# Reshaping a minibinder's interface with a bacterial DUF2281 protein

The starting design is an 86-residue minibinder whose three helices lie against a helical patch of a bacterial DUF2281 domain-containing protein.

Target sequence: MPDTEEVLRKIFHQLPETQQQTLLDYAEFLSQRYATEAVPVAEYPLDISRPQEESVVKAVRRLSKKYPMLDSKKLFEKTSSFMMRNLIHGEESASLIDEMEVFFEEHYQAYRSERSKD

Starting design: MSKLKEALEEAEEEFEKQKKKVKKESKGEDEDEKNEKIGKLTLKLLDKLIDILYKNESSDDSAQEAIEDYEEFKDEWGHKFVKENN

Structure prediction before any mutation:
Amino acid sequence: MPDTEEVLRKIFHQLPETQQQTLLDYAEFLSQRYATEAVPVAEYPLDISRPQEESVVKAVRRLSKKYPMLDSKKLFEKTSSFMMRNLIHGEESASLIDEMEVFFEEHYQAYRSERSKD
Amino acid sequence: MSKLKEALEEAEEEFEKQKKKVKKESKGEDEDEKNEKIGKLTLKLLDKLIDILYKNESSDDSAQEAIEDYEEFKDEWGHKFVKENN
Repeated sequence: MPDTEEVLRKIFHQLPETQQQTLLDYAEFLSQRYATEAVPVAEYPLDISRPQEESVVKAVRRLSKKYPMLDSKKLFEKTSSFMMRNLIHGEESASLIDEMEVFFEEHYQAYRSERSKD
Repeated sequence: MSKLKEALEEAEEEFEKQKKKVKKESKGEDEDEKNEKIGKLTLKLLDKLIDILYKNESSDDSAQEAIEDYEEFKDEWGHKFVKENN
């Protein structure tokens, strides 16, 4: 009978867009917690364009998707601090997003360095 | 605006105190355990910020948009730090 992947794909296709995203988020959670060694991660940042207008929170989500190889648990506290600087201290969103892009890129370069070691 | 800002700053200050406490008490724990504890504190902060915004939001469309963003973020990321308890 059909493998689990085929069944999952059918279910995903039948779900409304909001539930599709929820399912994807939960699958990502399970993957981070229980994934086998064999699951590949994107080697390079994904090609996701920065919108012209974007909230800090939306930028965190976009950059997390752009850099799937980075451990979101390690980044959560720092990305939350960017959101707090915007919300609490009124720092400009575009400027904070510029800093966040640098932050994610720096962690990606560190990831690349660690991975290129044998 | 001043009252809203004061409430948000108070929540941030309390969060920072709790974060320092976790870092001291988690000496000798591995990095994953530390990150999980700090992540749970961060979720609590997000809950409090959302609550403060709800209680002080009355006429500002940008405040409502912020609440929606933070609730979506919390719902999306909350699964990463939730432990099942019975």

Binder helix 1 runs from the target's I88 and H89 toward its E77. Helix 2 covers the target's hydrophobic F76, M84 and L87. Helix 3 sets aromatic side chains against target V57, V60, F76 and M83, and acidic ones beside target K58 and R61.

All structures and effects here come from a computational model and, however plausible, have not been checked by experiment. Each mutant is compared with the parent, the best design so far, which stays in place unless a mutant outranks it. Mutations are always in the binder.

## The hydrophobic patch from F76 to I88 on the target

L8->M leaves predicted affinity about the same. In helix 1, methionine leans on target L87 and I88 just as leucine does, suggesting that either flexible, nonpolar side chain can serve. The parent keeps L8.

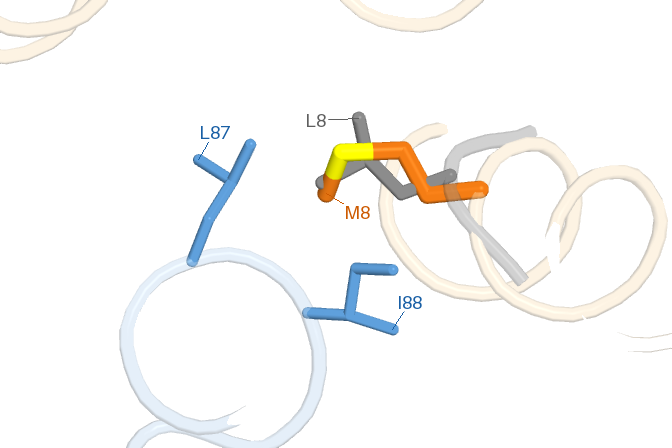
L8->M beside target L87 and I88, with the old side chain gray, the new one orange and target residues blue, as in all close-ups. Throughout, dashed lines are the polar contacts of just the one model drawn; only those that persist from model to model count as bonds in the text.

Y70->W + F81->L is expected to hurt. In the parent, Y70 of helix 3 rests against target V57, M83 and L87, while F81, in the loop that follows, meets target K73 and F76. The model cannot place the mutant reliably. Crowding by tryptophan and loss of the ring at 81 are both possible causes.

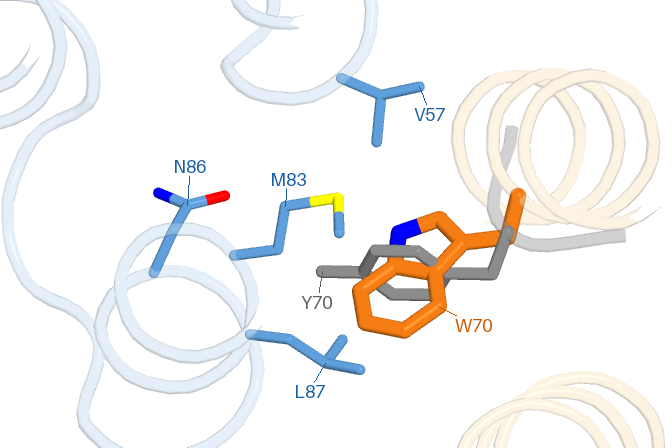
Y70->W with target V57, M83, N86 and L87.

T42->I brings a large increase in predicted affinity. Threonine, in the middle of helix 2, lies against target F76; isoleucine keeps that contact and extends to target E77 and S80. Trading a hydroxyl for a longer hydrocarbon branch probably fills this space better and avoids burying a polar group. Binder K23 also gains a salt bridge to target E77. This mutant becomes the parent.

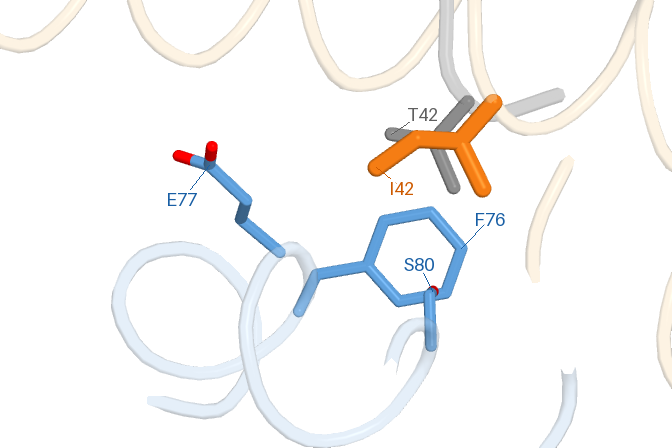
T42->I with target F76, E77 and S80.

K5->H + I42->V + E72->K ranks far worse. Position 5 in helix 1 only grazes the target with either side chain. Valine, a carbon shorter than isoleucine, still meets target F76 and S80 but no longer reaches E77. In helix 3, lysine replaces a salt bridge to target R61 with a nearby like charge. Both lost packing and repulsion could contribute.

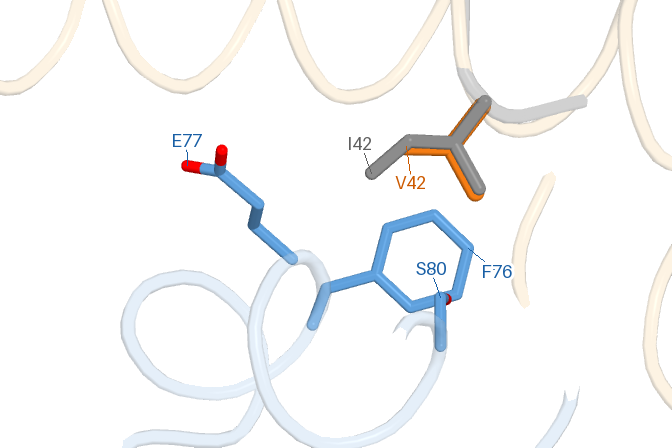
I42->V with target F76, E77 and S80.

L8->S + I42->L + Y70->F is much less likely to bind, by the model, which finds no dependable arrangement for the complex. Serine removes the nonpolar bulk facing target I88, leucine moves the branch point at 42, and phenylalanine lacks the hydroxyl suited to Y70's hydrogen bond with the backbone of target M83. Their separate costs are unknown.

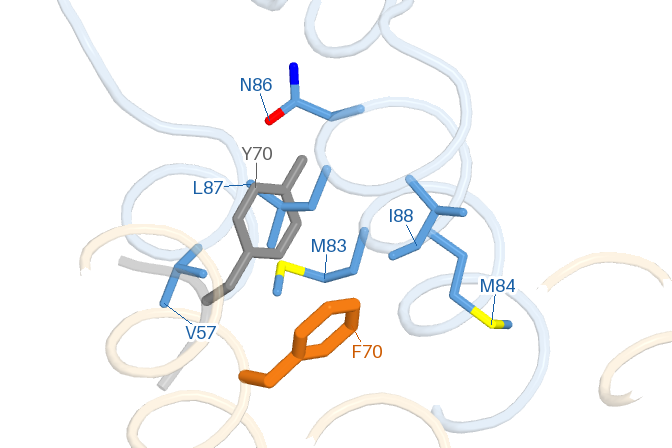
Y70->F with target V57, M83, M84, N86, L87 and I88.

## The rim around the target's I88 and H89

With E12->F + N35->E, predicted affinity decreases. Phenylalanine in helix 1 retains contact with target I88 and H89 and adds M84, but gives up glutamate's hydrogen bond to H89. In helix 2, N35 only brushes target K74, whereas E35 lies along K73 and K74 and forms a salt bridge and a backbone hydrogen bond with K74. The gains do not explain the decline; the lost bond to H89 may matter more.

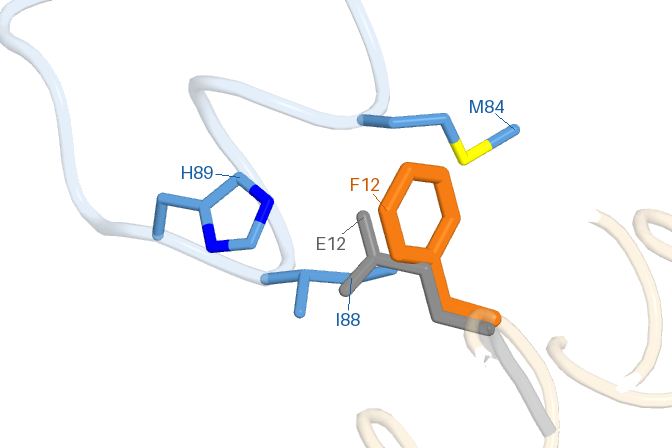
E12->F with target M84, I88 and H89, the old binder overlaid on the new pose.

L8->I underperforms in silico. Isoleucine still touches target I88, but the binder shifts: its K23 loses the salt bridge to target E77, and its L49 leaves target M84 and L87. Since methionine was tolerated in the starting design, the difficulty may be isoleucine's branching close to the backbone.

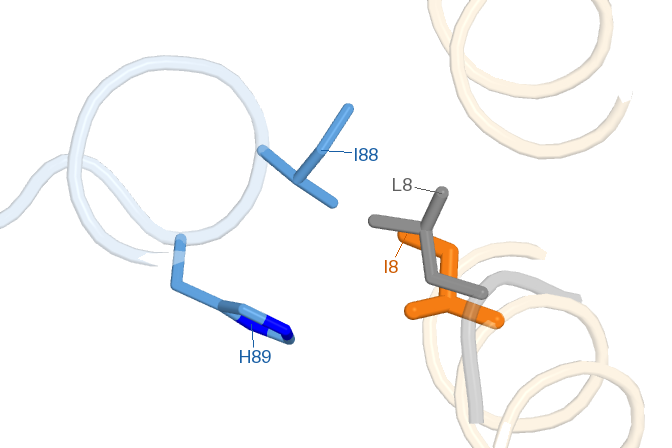
L8->I with target I88 and H89, the old binder overlaid on the new pose.

## Aromatic side chains and the ends of the patch

L49->Y + L53->D + F81->Y ranks worse. In helix 2, L49 spans target M84, L87 and I88, but tyrosine meets only I88, and aspartate at 53 drops the contact with target L87. Y81 keeps its neighbors and adds a hydrogen bond to target S72. The binder shifts, and helix 1 loses contacts with target I88. One plausible reading is that a new polar bond cannot repay the lost leucine packing.

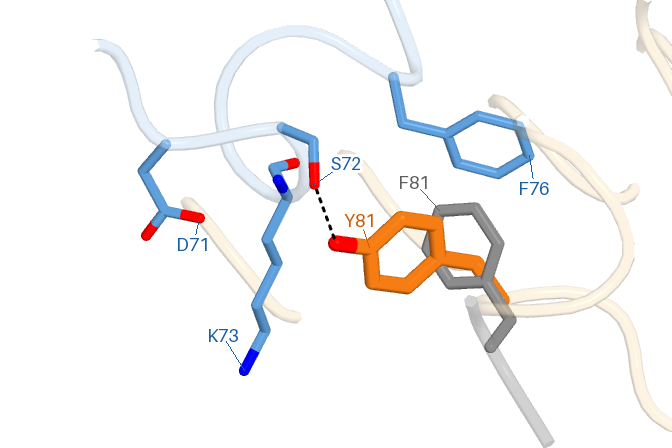
F81->Y with target D71, S72, K73 and F76.

Y70->W + E76->D + W77->R is expected to hurt greatly, and the mutant's placement is unreliable. The mutations enlarge the ring beside target M83, shorten an acid paired with target R61, and put a charge where tryptophan covers target S72 and F76. Both mutants carrying W70 fare poorly, but neither isolates it.

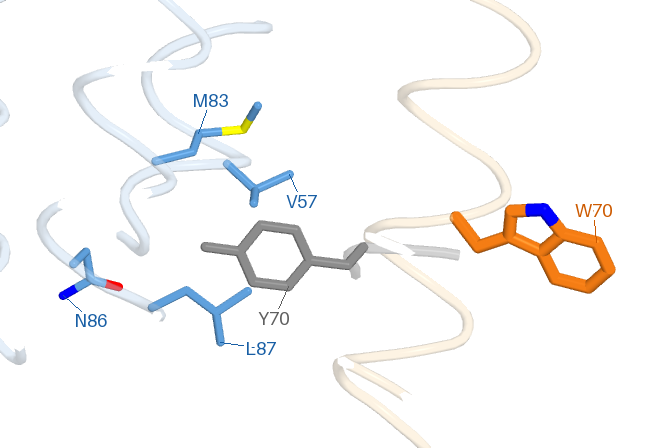
Y70->W with target V57, M83, N86 and L87, the mutant overlaid on the earlier design's pose.

E9->L makes no real difference to the ranking. In this parent, E9 of helix 1 only skims target I88 and H89. Leucine settles against I88, but this contact may be too peripheral to count. The parent keeps E9.

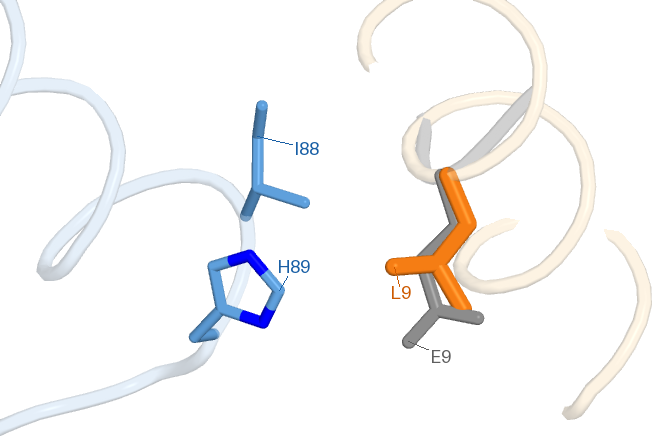
E9->L with target I88 and H89, the old binder overlaid on the new pose.

## The target's K73 and R61 and the surface between them

E9->L + E36->N + E72->D outperforms the parent in silico. Here L9 makes only glancing contact with target I88 and H89. In helix 2, E36 has no lasting partner, while asparagine hydrogen-bonds to target K73. The shorter D72 loses the salt bridge to target R61, although binder F73 now leans on that arginine. Because L9 alone was neutral, the gain may involve the other mutations, but neither is tested alone. All three are carried forward.

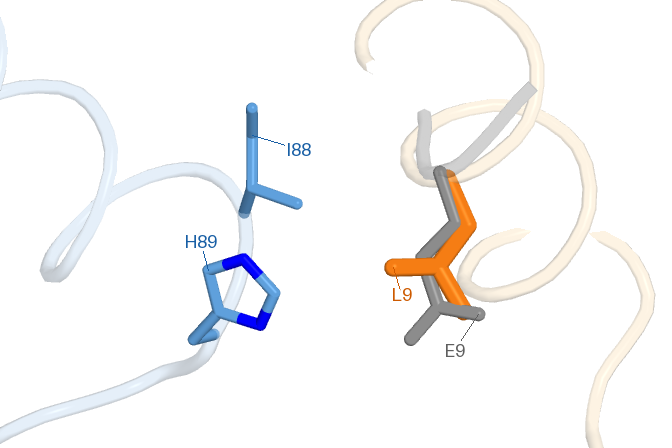
E9->L with target I88 and H89.

G39->F + F73->L causes a large drop in predicted affinity. In helix 2, phenylalanine turns glycine's faint contact with target F76 into a firm one, but binder L43 loses its own contact there. In helix 3, leucine keeps target V57, R61 and M83 while falling short of V60 and F76. The ring at 73 probably fills a space that leucine cannot, and a ring at 39 may crowd its neighbors.

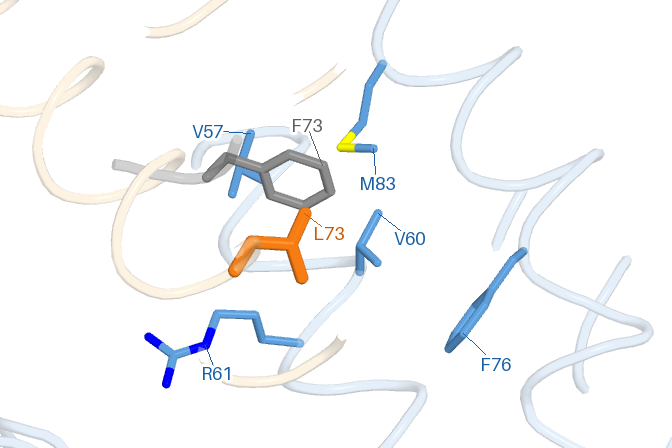
F73->L with target V57, V60, R61, F76 and M83.

I38->K + L45->M + L49->Y also ranks far worse. Along helix 2, lysine loosens the contact with target E77 despite its complementary charge, methionine loses target M84, and tyrosine switches from target I88 to M84. Binder K23 and N36 lose their polar links to target E77 and K73. Together, the changes appear to disturb how this helix sits.

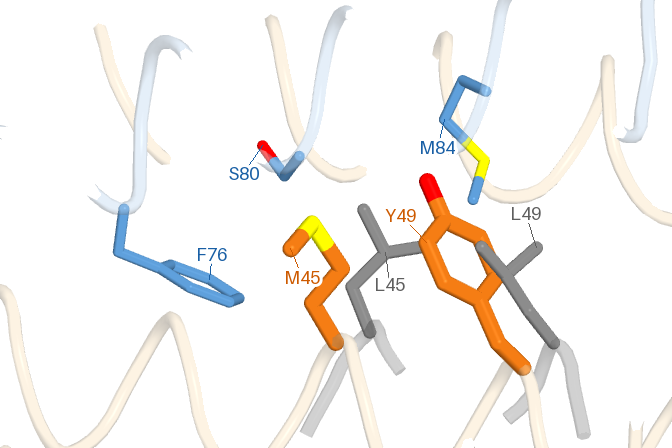
L49->Y and L45->M with target F76, S80 and M84, the old binder overlaid on the new pose.

D72->Y is less likely to bind, by the model. Tyrosine lies against target R61, which aspartate only brushes, but binder F73 loses its contact with that arginine. The new ring may simply compete with F73, while removing a negative charge that complements R61.

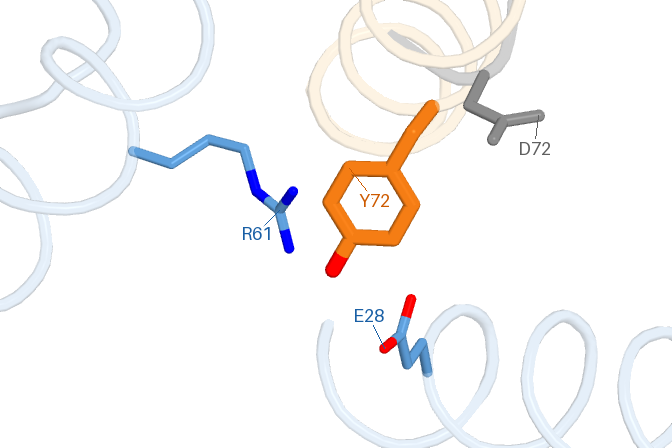
D72->Y with target E28 and R61.

## Helix 2 and the binder's loops

L9->I + D32->F + L46->W is expected to hurt. I9 stays at the fringe of target I88. In helix 2, F32 exchanges a salt bridge to target K73 for contact with target F29, and W46 spreads from target M84 to M83 and L87. Meanwhile binder N36 loses its hydrogen bond to target K73, and binder F73 leaves target V60 and R61. Added bulk may come at the expense of better-fitting contacts.

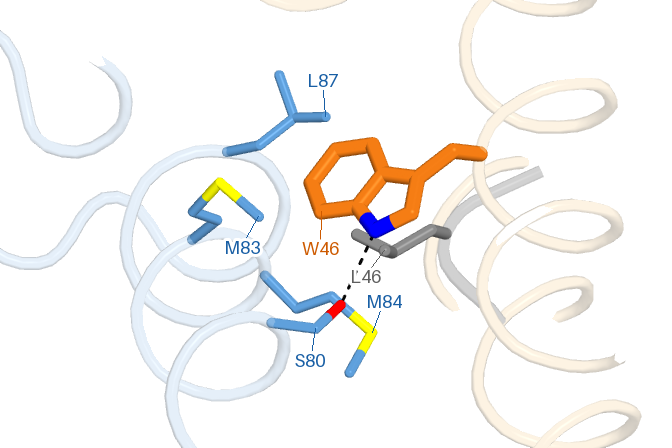
L46->W with target S80, M83, M84 and L87.

For N35->L + A66->S, predicted affinity increases. Leucine lies along target K73 and K74, where asparagine only grazes K74; the hydrocarbon stems of lysines can offer a nonpolar surface. In helix 3, serine comes lightly against target S55, V57, N86 and L87, where alanine has no consistent contact. Binder D72 also forms a salt bridge with target R61. Either mutation could be responsible, and both enter the parent.

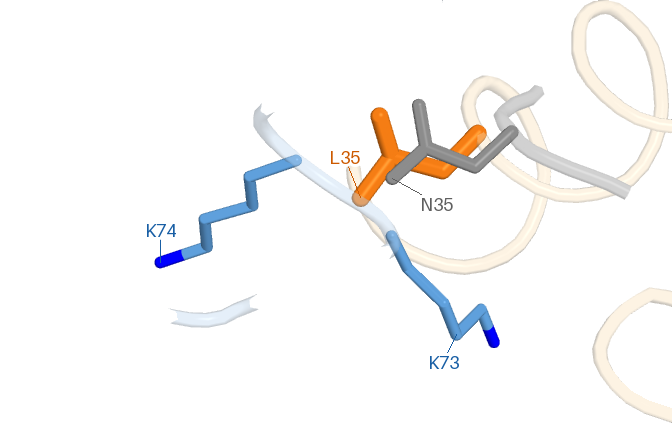
N35->L with target K73 and K74.

M1->N + L53->Q + K80->L underperforms in silico. Position 1 stays clear of the target, and position 53 remains marginal to target L87. At the end of helix 3, K80 skims target S72 and K73, while L80 hydrogen-bonds to K73 through its backbone. These contacts leave the decline unexplained.

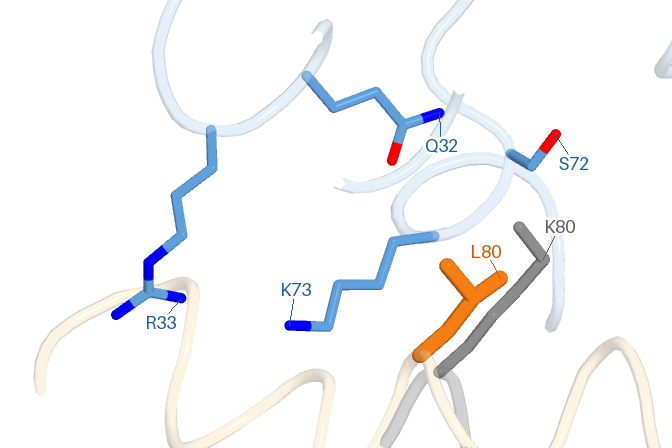
K80->L with target Q32, R33, S72 and K73.

E29->F + W77->R + K80->L is far less likely to bind, by the model, and yields no trustworthy pose. In the parent, the loop residue E29 has no regular partner and K80 is peripheral, but W77 covers target S72 and F76. Both mutants carrying R77 lose a reliable pose, which suggests, without proving, that the tryptophan matters.

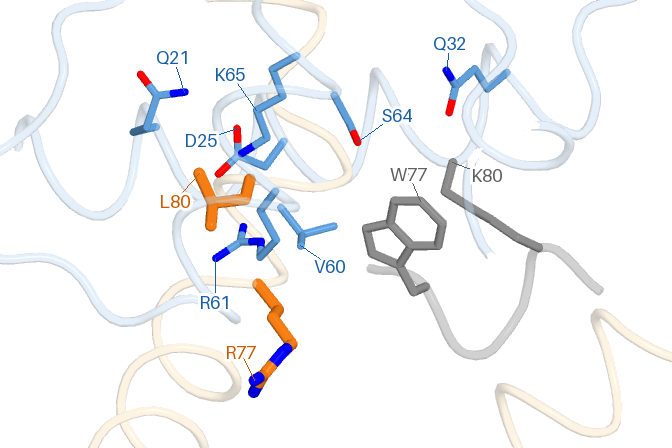
W77->R and K80->L with target Q21, D25, Q32, V60, R61, S64 and K65, the mutant overlaid on the earlier design's pose.

## The complete interface

The best design carries E9->L + N35->L + E36->N + T42->I + A66->S + E72->D. It ranks far better than the start, and the model is confident of its interface.

Final design: MSKLKEALLEAEEEFEKQKKKVKKESKGEDEDEKLNKIGKLILKLLDKLIDILYKNESSDDSAQESIEDYEDFKDEWGHKFVKENN

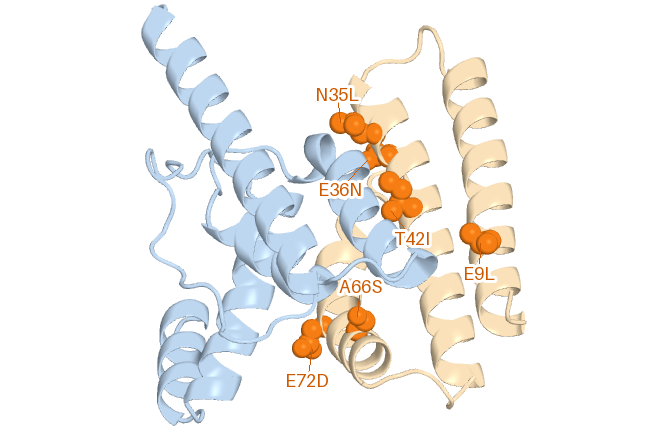
The final complex, with the target pale blue, the binder pale orange and side chains that differ from the start as orange spheres.

The predictions favor a closely fitted nonpolar center. The clearest preference is for isoleucine over threonine at binder position 42, against target F76, E77, S80 and M84. Around it, they favor keeping leucines at 43, 45, 46 and 49 over the target's hydrophobic patch, leucine or perhaps methionine at 8 beside target I88, and the aromatics Y70, F73, W77 and F81. Most of these preferences rest on combined mutations or retained contacts, so they are less certain.

At the rim, the model favors complementary polar groups: binder E12 for target H89, K19 and K23 for target E77, D32 and N36 for target K73, and acids at 72 and 76 for target R61. Binder L35 along the target's lysines and S66 are favored as a pair.

The predictions argue against isoleucine at 8 and tyrosine at 72. More tentatively, they disfavor a positive charge at 72 or 77, a smaller side chain at 73, and bulkier rings at 39, 46, 49 or 70. On this target, added bulk often makes a new contact while costing an existing one.